The target was a thioesterase from Epsilonproteobacteria.

Target sequence: MTPYIKTFTVEPSDIDINGHVGNIRYLEWFIQSATEHSESVGLGFETLKAQNRSWIVKEHHIEYKNGAFLGEALSLRTWIESVKVAQSVRRYELLADATGKVICTGYTTWVFVEYPSLRPARIPHEMIELYTLHLSE

Starting minibinder sequence: MTDEEIRDAFEESGFFHGEEDPAVVEASFRKNYFGIDDPDSEEMKQFRAVLKKDFPDYYEEHYANR

Predicted starting complex, target first:
């Protein structure tokens, strides 16, 4: 599956007291990339909520492999790894552009829900097709 | 929905939010998975058959009382 790719440079606000990117920042970047990806295929949260649907997080997993530092250019790759009936696993891989070194990896398990009840709902096949079709460009 | 899809859906949903009255769980499945209103539909008969087969402890606890 062709990943959605977000590129950016580490800014001063990303750096914690220890002089490297803060641990929570990586998760924030993961979630932002997921939001941008969904918006890019017309399936952002506002669109889904208008249809009484949303996503909630069941779990995150993050593995920190190397630190990232001020001024580094990074590429964050994200894709949908698997889809069940009401759940989807999204993966992330963050790379340093200069070296190809893996900075961190992770995944989020998302639950598709009826909004506002937050009860699980079936993921429409059409949604899966939009992610797949768009990525094949 | 296939039996496998129903099994997966129930496992995905029931584990997530704790115990609820089976009538509430069924109503949620009718609305959010099957898109139907009738509790006596073929879809709901299939649902209960899957629960009996694949989740017998849950079925015994919540459905076996007559």
């Amino acid at each position: 599956m062709t990943p959605y790719i977000k590129t950016f440079t580490v800014e001063p606000s990303d750096i914690d007291i220890n002089g490297h990117v803060g641990n929570i920042r990586y998760l924030e970047w993961f979630i932002q990339s997921a939001t941008e990806h969904s918006e890019s295929v017309g399936l952002g949260f506002e669109t889904l909520k208008a249809q009484n649907r949303s996503w909630i997080v069941k779990e995150h997993h993050i593995e920190y492999k190397n630190g990232a530092f001020l001024g580094e250019a990074l590429s964050l790759r994200t894709w949908i790894e698997s889809v069940k009936v009401a759940q989807s696993v999204r993966r992330y891989e963050l790379l340093a552009d200069a070296t190809g070194k893996v900075i961190c990896t992770g995944y989020t398990t998302w639950v598709f829900v009826e909004y506002p009840s937050l009860r699980p709902a079936r993921i429409p096949h059409e949604m899966i097709e939009l992610y797949t079709l768009h990525l094949s460009e | 929905m296939t039996d496998e899809e129903i099994r997966d859906a129930f496992e995905e949903s029931g584990f997530f939010h704790g115990e609820e009255d089976p009538a509430v769980v069924e109503a949620s499945f009718r609305k959010n998975y099957f898109g139907i209103d009738d509790p006596d539909s073929e879809e709901m008969k299939q649902f209960r058959a899957v629960l009996k087969k694949d989740f017998p402890d849950y079925y015994e606890e919540h459905y076996a009382n007559r």

Every structure and binding outcome described here was computed rather than measured.

## Mutant 1

Next to the starting design, the His17Phe, Val24Leu and Lys31Ile mutant was predicted to bind worse. In the binder, His17 had rested on target Pro120, Val24 had grazed target Arg119, and Lys31 had formed a salt bridge with target Glu114. Isoleucine cannot replace that charge pairing, which may have contributed, but the mutant could not be placed reliably and the mutations were not separated. The starting design remained the running best.

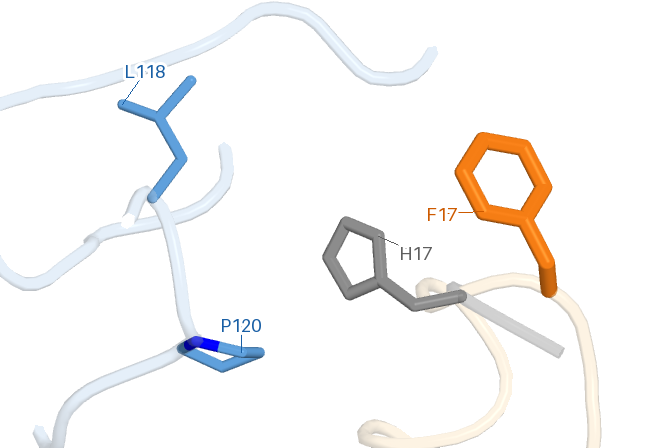
His17Phe near target Leu118 and Pro120, with the old side chain gray, the new one orange and target residues blue. These views use one predicted model apiece and draw its polar contacts as dashes; the text follows the consensus of the predictions, so the two can differ.

## Mutant 2

Glu12Leu with Glu20Tyr was a probable large impairment of predicted binding. The binder's Glu12, in helix 1, had hydrogen-bonded to the backbone of target Val85 and Ala86, while its loop residue Glu20 had paired with target Arg119. No dependable binding mode emerged, so the cost of removing both carboxylates could only be inferred from those earlier contacts.

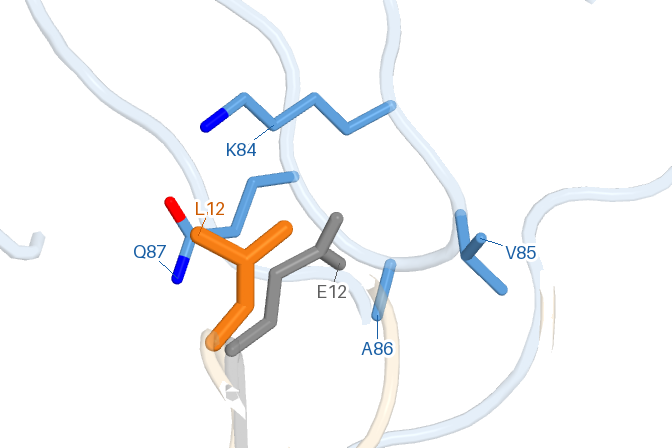
Glu12Leu overlaid on the earlier pose, with target Lys84, Val85, Ala86 and Gln87.

## Mutant 3

With Ser13Asp and Tyr33Asp in place, the binder was predicted to fall far short of the running best. Its Tyr33, in helix 2, had nestled among target Val85, Ala86, Pro120, Ala121 and Arg122, and its Ser13 had just reached that proline. The new arrangement was uncertain, but trading a ring for a short acid and adding another charge probably suited this largely nonpolar patch poorly.

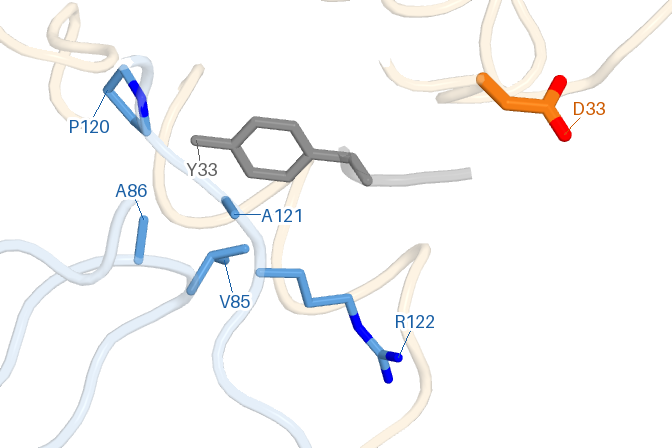
Tyr33Asp overlaid on the earlier pose, with target Val85, Ala86, Pro120, Ala121 and Arg122.

## Mutant 4

Compared with the running best, the Glu12Asp and Glu20Met mutant was predicted to bind worse. Aspartate kept the charge at binder position 12 but, being one carbon shorter, may not have reached the backbone of target Val85 and Ala86. Methionine could not maintain the salt bridge to target Arg119. Without a trustworthy model of the complex, either explanation remained possible.

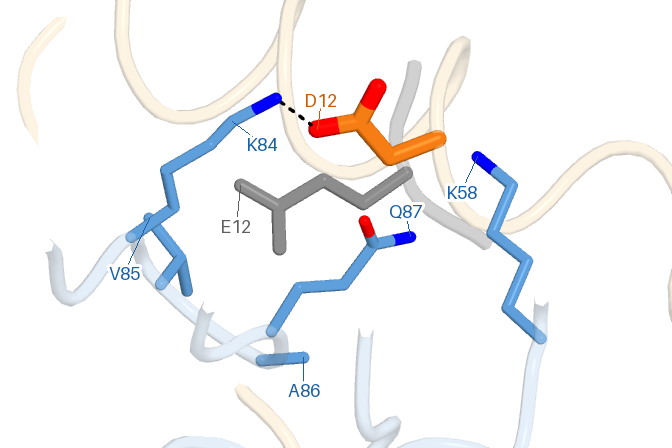
Glu12Asp with target Lys58, Lys84, Val85, Ala86 and Gln87.

## Mutant 5

Asn32Arg alone was a probable impairment in the predictions. The binder's Asn32, in helix 2, had lain against target Glu114 and Ala121, its backbone hydrogen-bonded to that of target Arg122. A long, positive side chain may have disturbed this close approach to an arginine-bearing loop, although the mutant's position was too uncertain to confirm it.

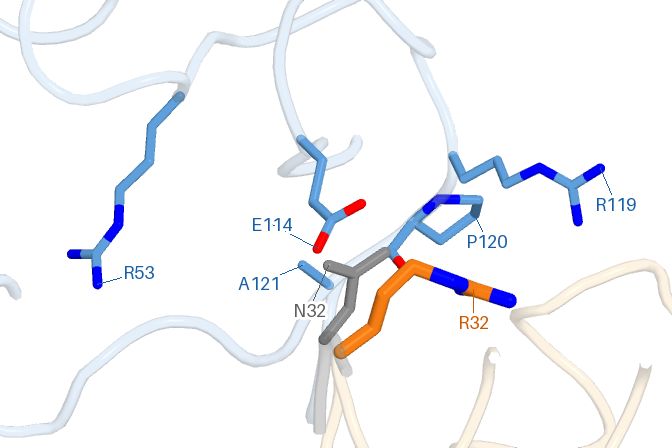
Asn32Arg with target Arg53, Glu114, Arg119, Pro120 and Ala121.

## Mutant 6

Carrying Glu12Arg and Phe16Met, the binder was expected to underperform the running best by a wide margin. Its Phe16 had contacted target Val111, and its Glu12 had sat beside target Lys84 while accepting backbone hydrogen bonds. Arginine's side chain cannot accept those bonds and could repel the lysine. That made charge reversal a plausible cause, though it was not isolated and no reliable complex was obtained.

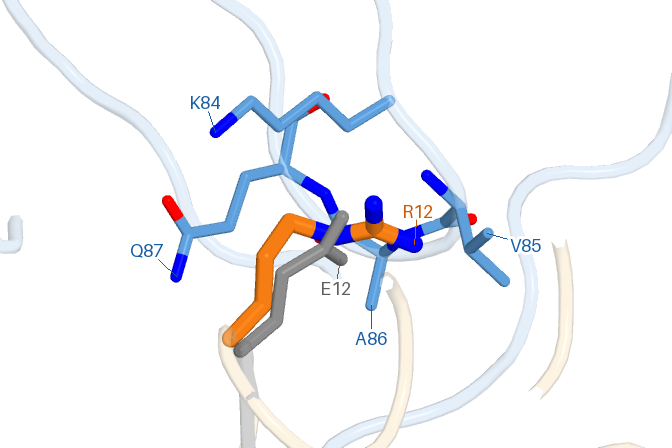
Glu12Arg overlaid on the earlier pose, with target Lys84, Val85, Ala86 and Gln87.

## Mutant 7

Against the running best, the Ala9Leu, Phe16Asp and Lys31Ile mutant was predicted to bind far worse. It added bulk where binder Ala9 had met target Val85, put an acid where a ring had met target Val111, and removed the charged partner of target Glu114. Any of these could have hurt, and the prediction offered no settled geometry to distinguish them.

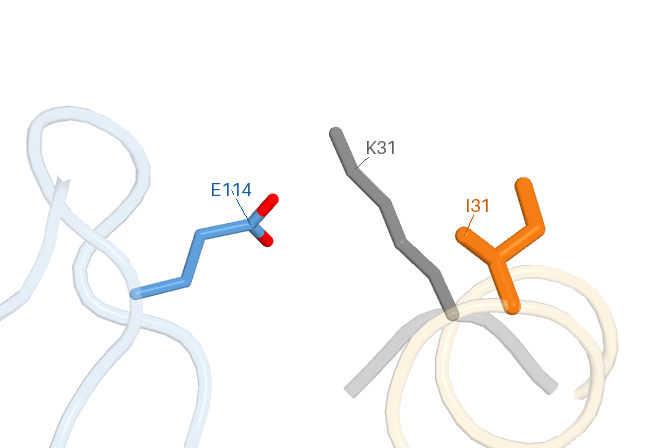
Lys31Ile with target Glu114.

## Mutant 8

Phe16Gln was a probable wash for predicted binding. The binder's Phe16, in helix 1, had leaned on target Val111, whereas glutamine made no consistent contact. That ring contact therefore seemed to contribute little in the starting design, which stayed the running best.

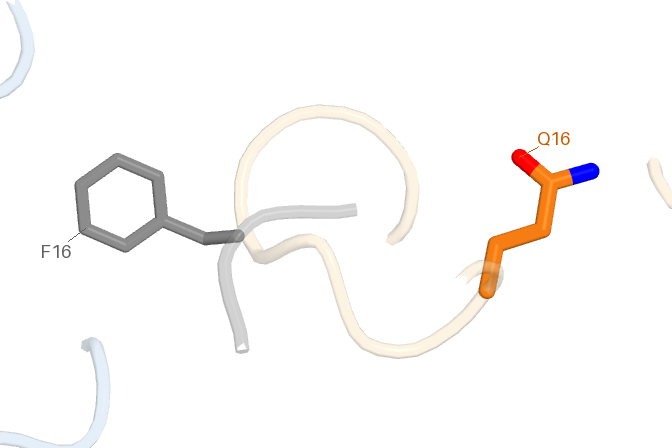
Phe16Gln, with the old binder overlaid on the new pose and no target residue near enough to draw.

## Mutant 9

With Ser28Phe, Pro39Glu and Tyr58Phe, the binder was predicted to lag far behind the running best. Only its Ser28 had reached the target, lightly touching target Arg119 and Pro120, so a ring there may have crowded that loop. Binder Pro39, in a loop, and Tyr58, in helix 4, could have mattered through the fold instead. The mutant had no clear placement to settle the question.

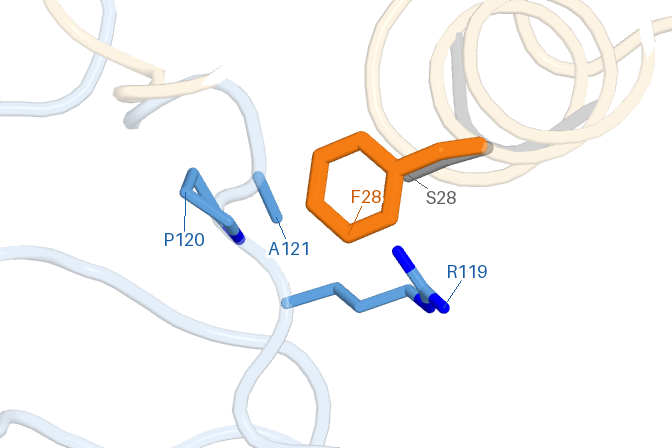
Ser28Phe overlaid on the earlier pose, with target Arg119, Pro120 and Ala121.

## Mutant 10

Next to the running best, the Tyr33Phe mutant was predicted to bind better. The ring kept its neighbours, target Val85, Ala86, Pro120, Ala121 and Arg122, and binder Asn32 gained a hydrogen bond to the backbone of target Pro120. Removing the hydroxyl may have spared the cost of burying a polar group and let helix 2 settle more favorably. This mutant became the running best.

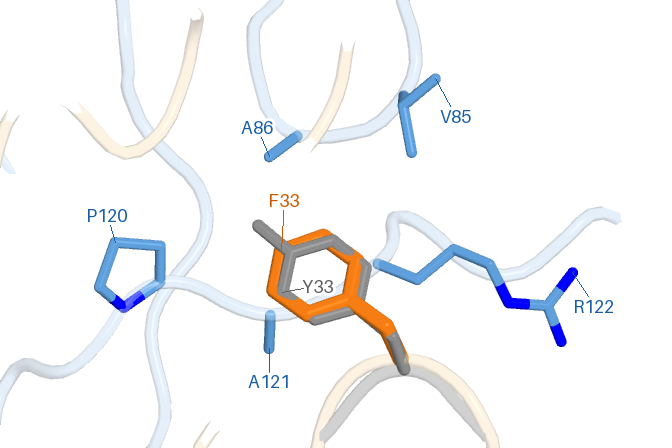
Tyr33Phe with target Val85, Ala86, Pro120, Ala121 and Arg122.

## Mutant 11

Glu12Asp with His17Ala was computed to be a probable impairment. Binder Glu12 had hydrogen-bonded to the backbone of target Val85, Ala86 and Gln87. Aspartate instead formed a salt bridge with target Lys58 and a hydrogen bond to target Gln87, apparently a poor exchange. Binder His17 had no stable contact in the running best, and alanine only brushed target Arg119, so position 12 seemed the likelier cause.

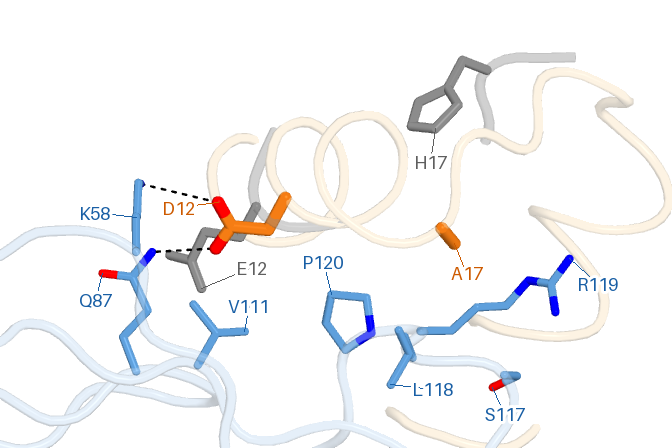
Glu12Asp and His17Ala, with the old binder overlaid on the new pose, near target Lys58, Gln87, Val111 and Arg119.

## Mutant 12

With Ser28Gln, Lys31Arg and Phe33Ser in place, the binder was predicted to underperform the running best severely. Serine could hardly fill the space binder Phe33 had occupied against target Val85 and Pro120, making that loss the leading suspect. Arginine could in principle still pair with target Glu114, and glutamine added length near target Arg119, but the complex was too uncertain to judge either.

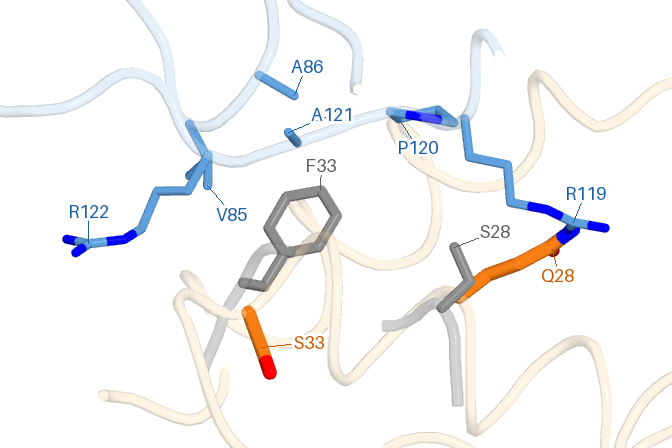
Phe33Ser and Ser28Gln overlaid on the earlier pose, with target Val85, Ala86 and Arg119 through Arg122.

## Mutant 13

Relative to the running best, the Val24Thr, Ser28Phe and Phe33Tyr mutant was predicted to bind far worse. It restored the hydroxyl whose removal had helped and changed two helix 2 residues that had skimmed target Arg119. As with the earlier mutant containing Ser28Phe, no convincing complex formed, suggesting limited room at binder position 28 without proving it.

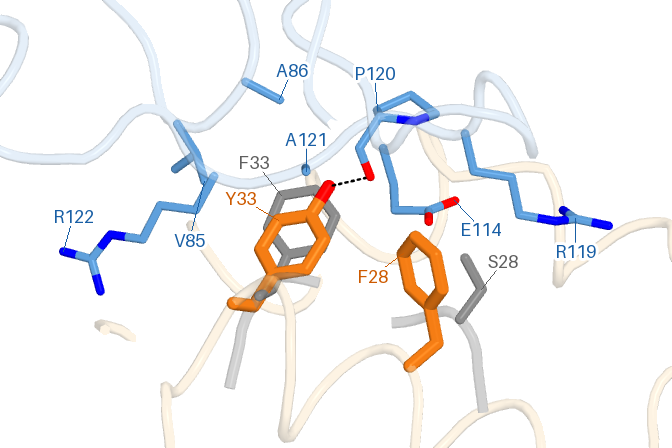
Phe33Tyr and Ser28Phe with target Val85, Ala86, Glu114 and Arg119 through Arg122.

## Mutant 14

Phe16Trp with Ser28Thr came out of the predictions as a probable wash. Neither ring at binder position 16 held a lasting contact. Threonine settled against target Pro120, where serine had only grazed target Arg119, but the pair brought no evident net benefit and was not kept.

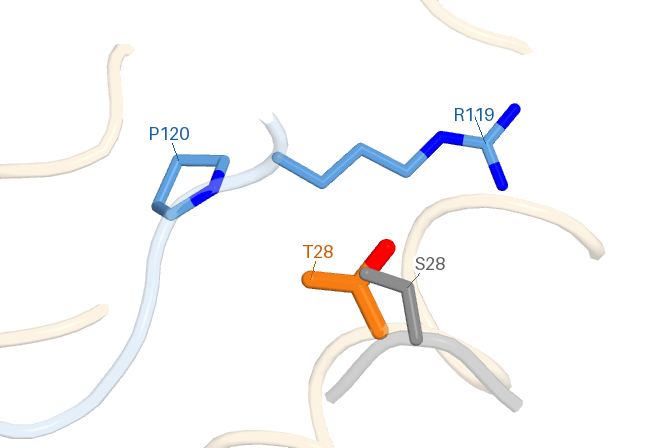
Ser28Thr with target Arg119 and Pro120.

## Mutant 15

With Arg7Lys, Ser13Val and Phe16Trp in helix 1, the binder was predicted to outperform the running best. Valine kept serine's contact with target Pro120 while offering a more hydrophobic surface, and tryptophan reached target Ile56 and Lys58, where phenylalanine had lacked a regular partner. Binder position 7 stayed off the interface. Since the previous mutant also had tryptophan, valine may have helped alone or together with it. All three mutations were carried forward.

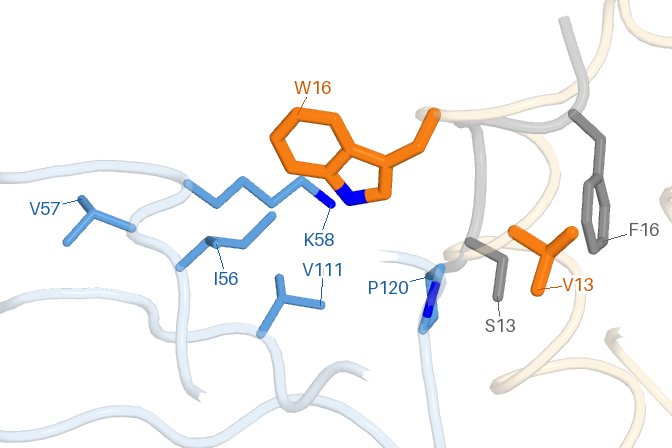
Phe16Trp and Ser13Val, with the old binder overlaid on the new pose, near target Ile56, Lys58, Val111 and Pro120.

## Mutant 16

Beside the running best, the Asp8Glu, Glu12Asp and His17Ala mutant was predicted to bind far worse. Shortening binder Glu12 kept a hydrogen bond to target Gln87 but lost the salt bridge to target Lys58 and the contacts with target Val111 and Pro120 seen in this background. Alanine also gave up histidine's contact with target Arg119. Binder Glu8 stayed against target Lys84 and added a bond to the backbone of target Val85, apparently too little to compensate.

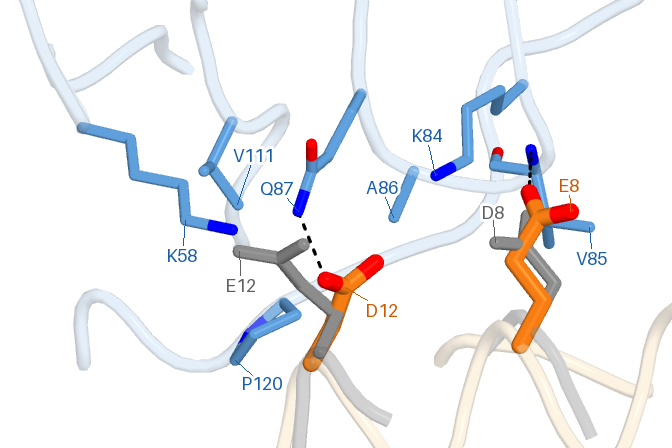
Glu12Asp and Asp8Glu with target Lys58, Lys84, Val85, Gln87, Val111 and Pro120.

## Mutant 17

Asp8Glu with Ser28Thr was a probable improvement in predicted binding. Threonine lay against target Arg119 and Pro120, where serine had scarcely reached the arginine, perhaps because its extra methyl filled a small gap. Binder position 8 exchanged contact with target Lys84 for a light touch on target Val85.

Elsewhere, binder Glu5 gained a salt bridge with target Arg122 and binder Val24 closed onto target Arg119, while binder Asn32 lost a hydrogen bond to target Glu114. Neither mutation could be credited alone, and both entered the running best.

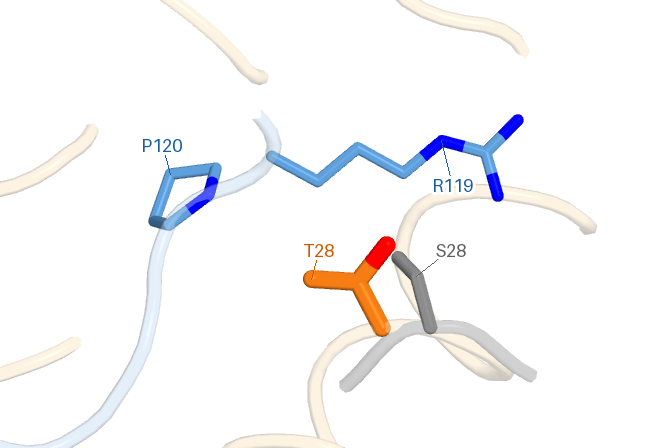
Ser28Thr with target Arg119 and Pro120.

## Mutant 18

With Ala9Ile in place, the binder was predicted to trail the running best by a large margin. Isoleucine still met target Val85, but binder Glu5 lost its salt bridge to target Arg122 and binder Phe15 left target Lys58. The backbone bond between binder Asn32 and target Arg122 also disappeared, although the backbone of binder Phe33 gained a bond to that arginine. The larger, branched side chain probably shifted helix 1 and unsettled the contacts around it.

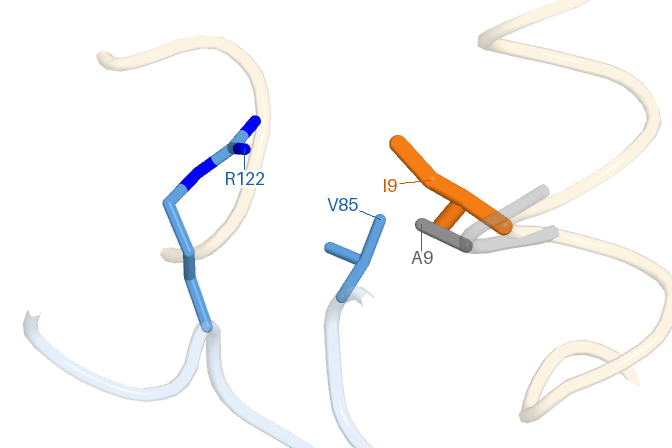
Ala9Ile with target Val85 and Arg122.

## Mutant 19

Next to the running best, the Lys31Leu mutant was predicted to bind far worse. The salt bridge to target Glu114 vanished, and leucine found no persistent partner. Helix 1 contacts also changed: binder Val13 gained target Ala86 and binder Trp16 gained target Val111 and Leu118, while binder Phe15 lost target Lys58 and Val111 and the backbone of binder Glu12 lost its bond to target Gln87. The charge pair thus seemed to help hold the whole binder in position.

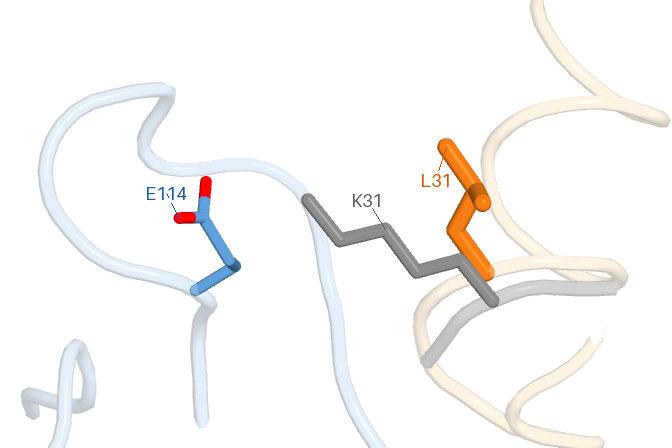
Lys31Leu with target Glu114.

## The overall best design

Mutant 17 was the overall best, with a confidently modelled interface and far better predicted binding than the starting design. It carried Arg7Lys, Asp8Glu, Ser13Val, Phe16Trp, Ser28Thr and Tyr33Phe.

Final sequence: MTDEEIKEAFEEVGFWHGEEDPAVVEATFRKNFFGIDDPDSEEMKQFRAVLKKDFPDYYEEHYANR

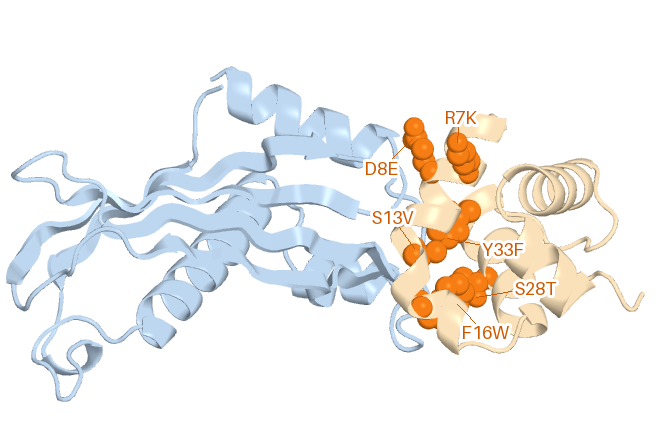
The whole final complex, with the target pale blue, the binder pale orange and side chains that differ from the start as orange spheres.

## What the predictions favored

In binder helix 2, the predictions favored phenylalanine at position 33 against the target patch around Val85 and Pro120, a compact asparagine at 32 beside the target backbone, and lysine at 31 opposite target Glu114. Each preference was backed by a single mutation. Threonine at 28 fitted against target Arg119 and Pro120, although any benefit appeared to depend on the accompanying residues.

In binder helix 1, they favored a small alanine at position 9 against target Val85 and a full-length glutamate at 12, able to reach the backbone of target Val85 through Gln87. Every mutant that replaced this glutamate fared worse, though each had other mutations too. Valine at 13 and tryptophan at 16 were favored only as part of a group, and the tryptophan's partners varied, ending as target Arg119 and Pro120.

The predictions argued most directly against isoleucine at binder position 9, losing the positive charge at 31, and arginine at 32. Combined mutants also cautioned against shortening or removing the acid at 12, placing a ring at 28, and replacing the ring at 33 with a small polar side chain.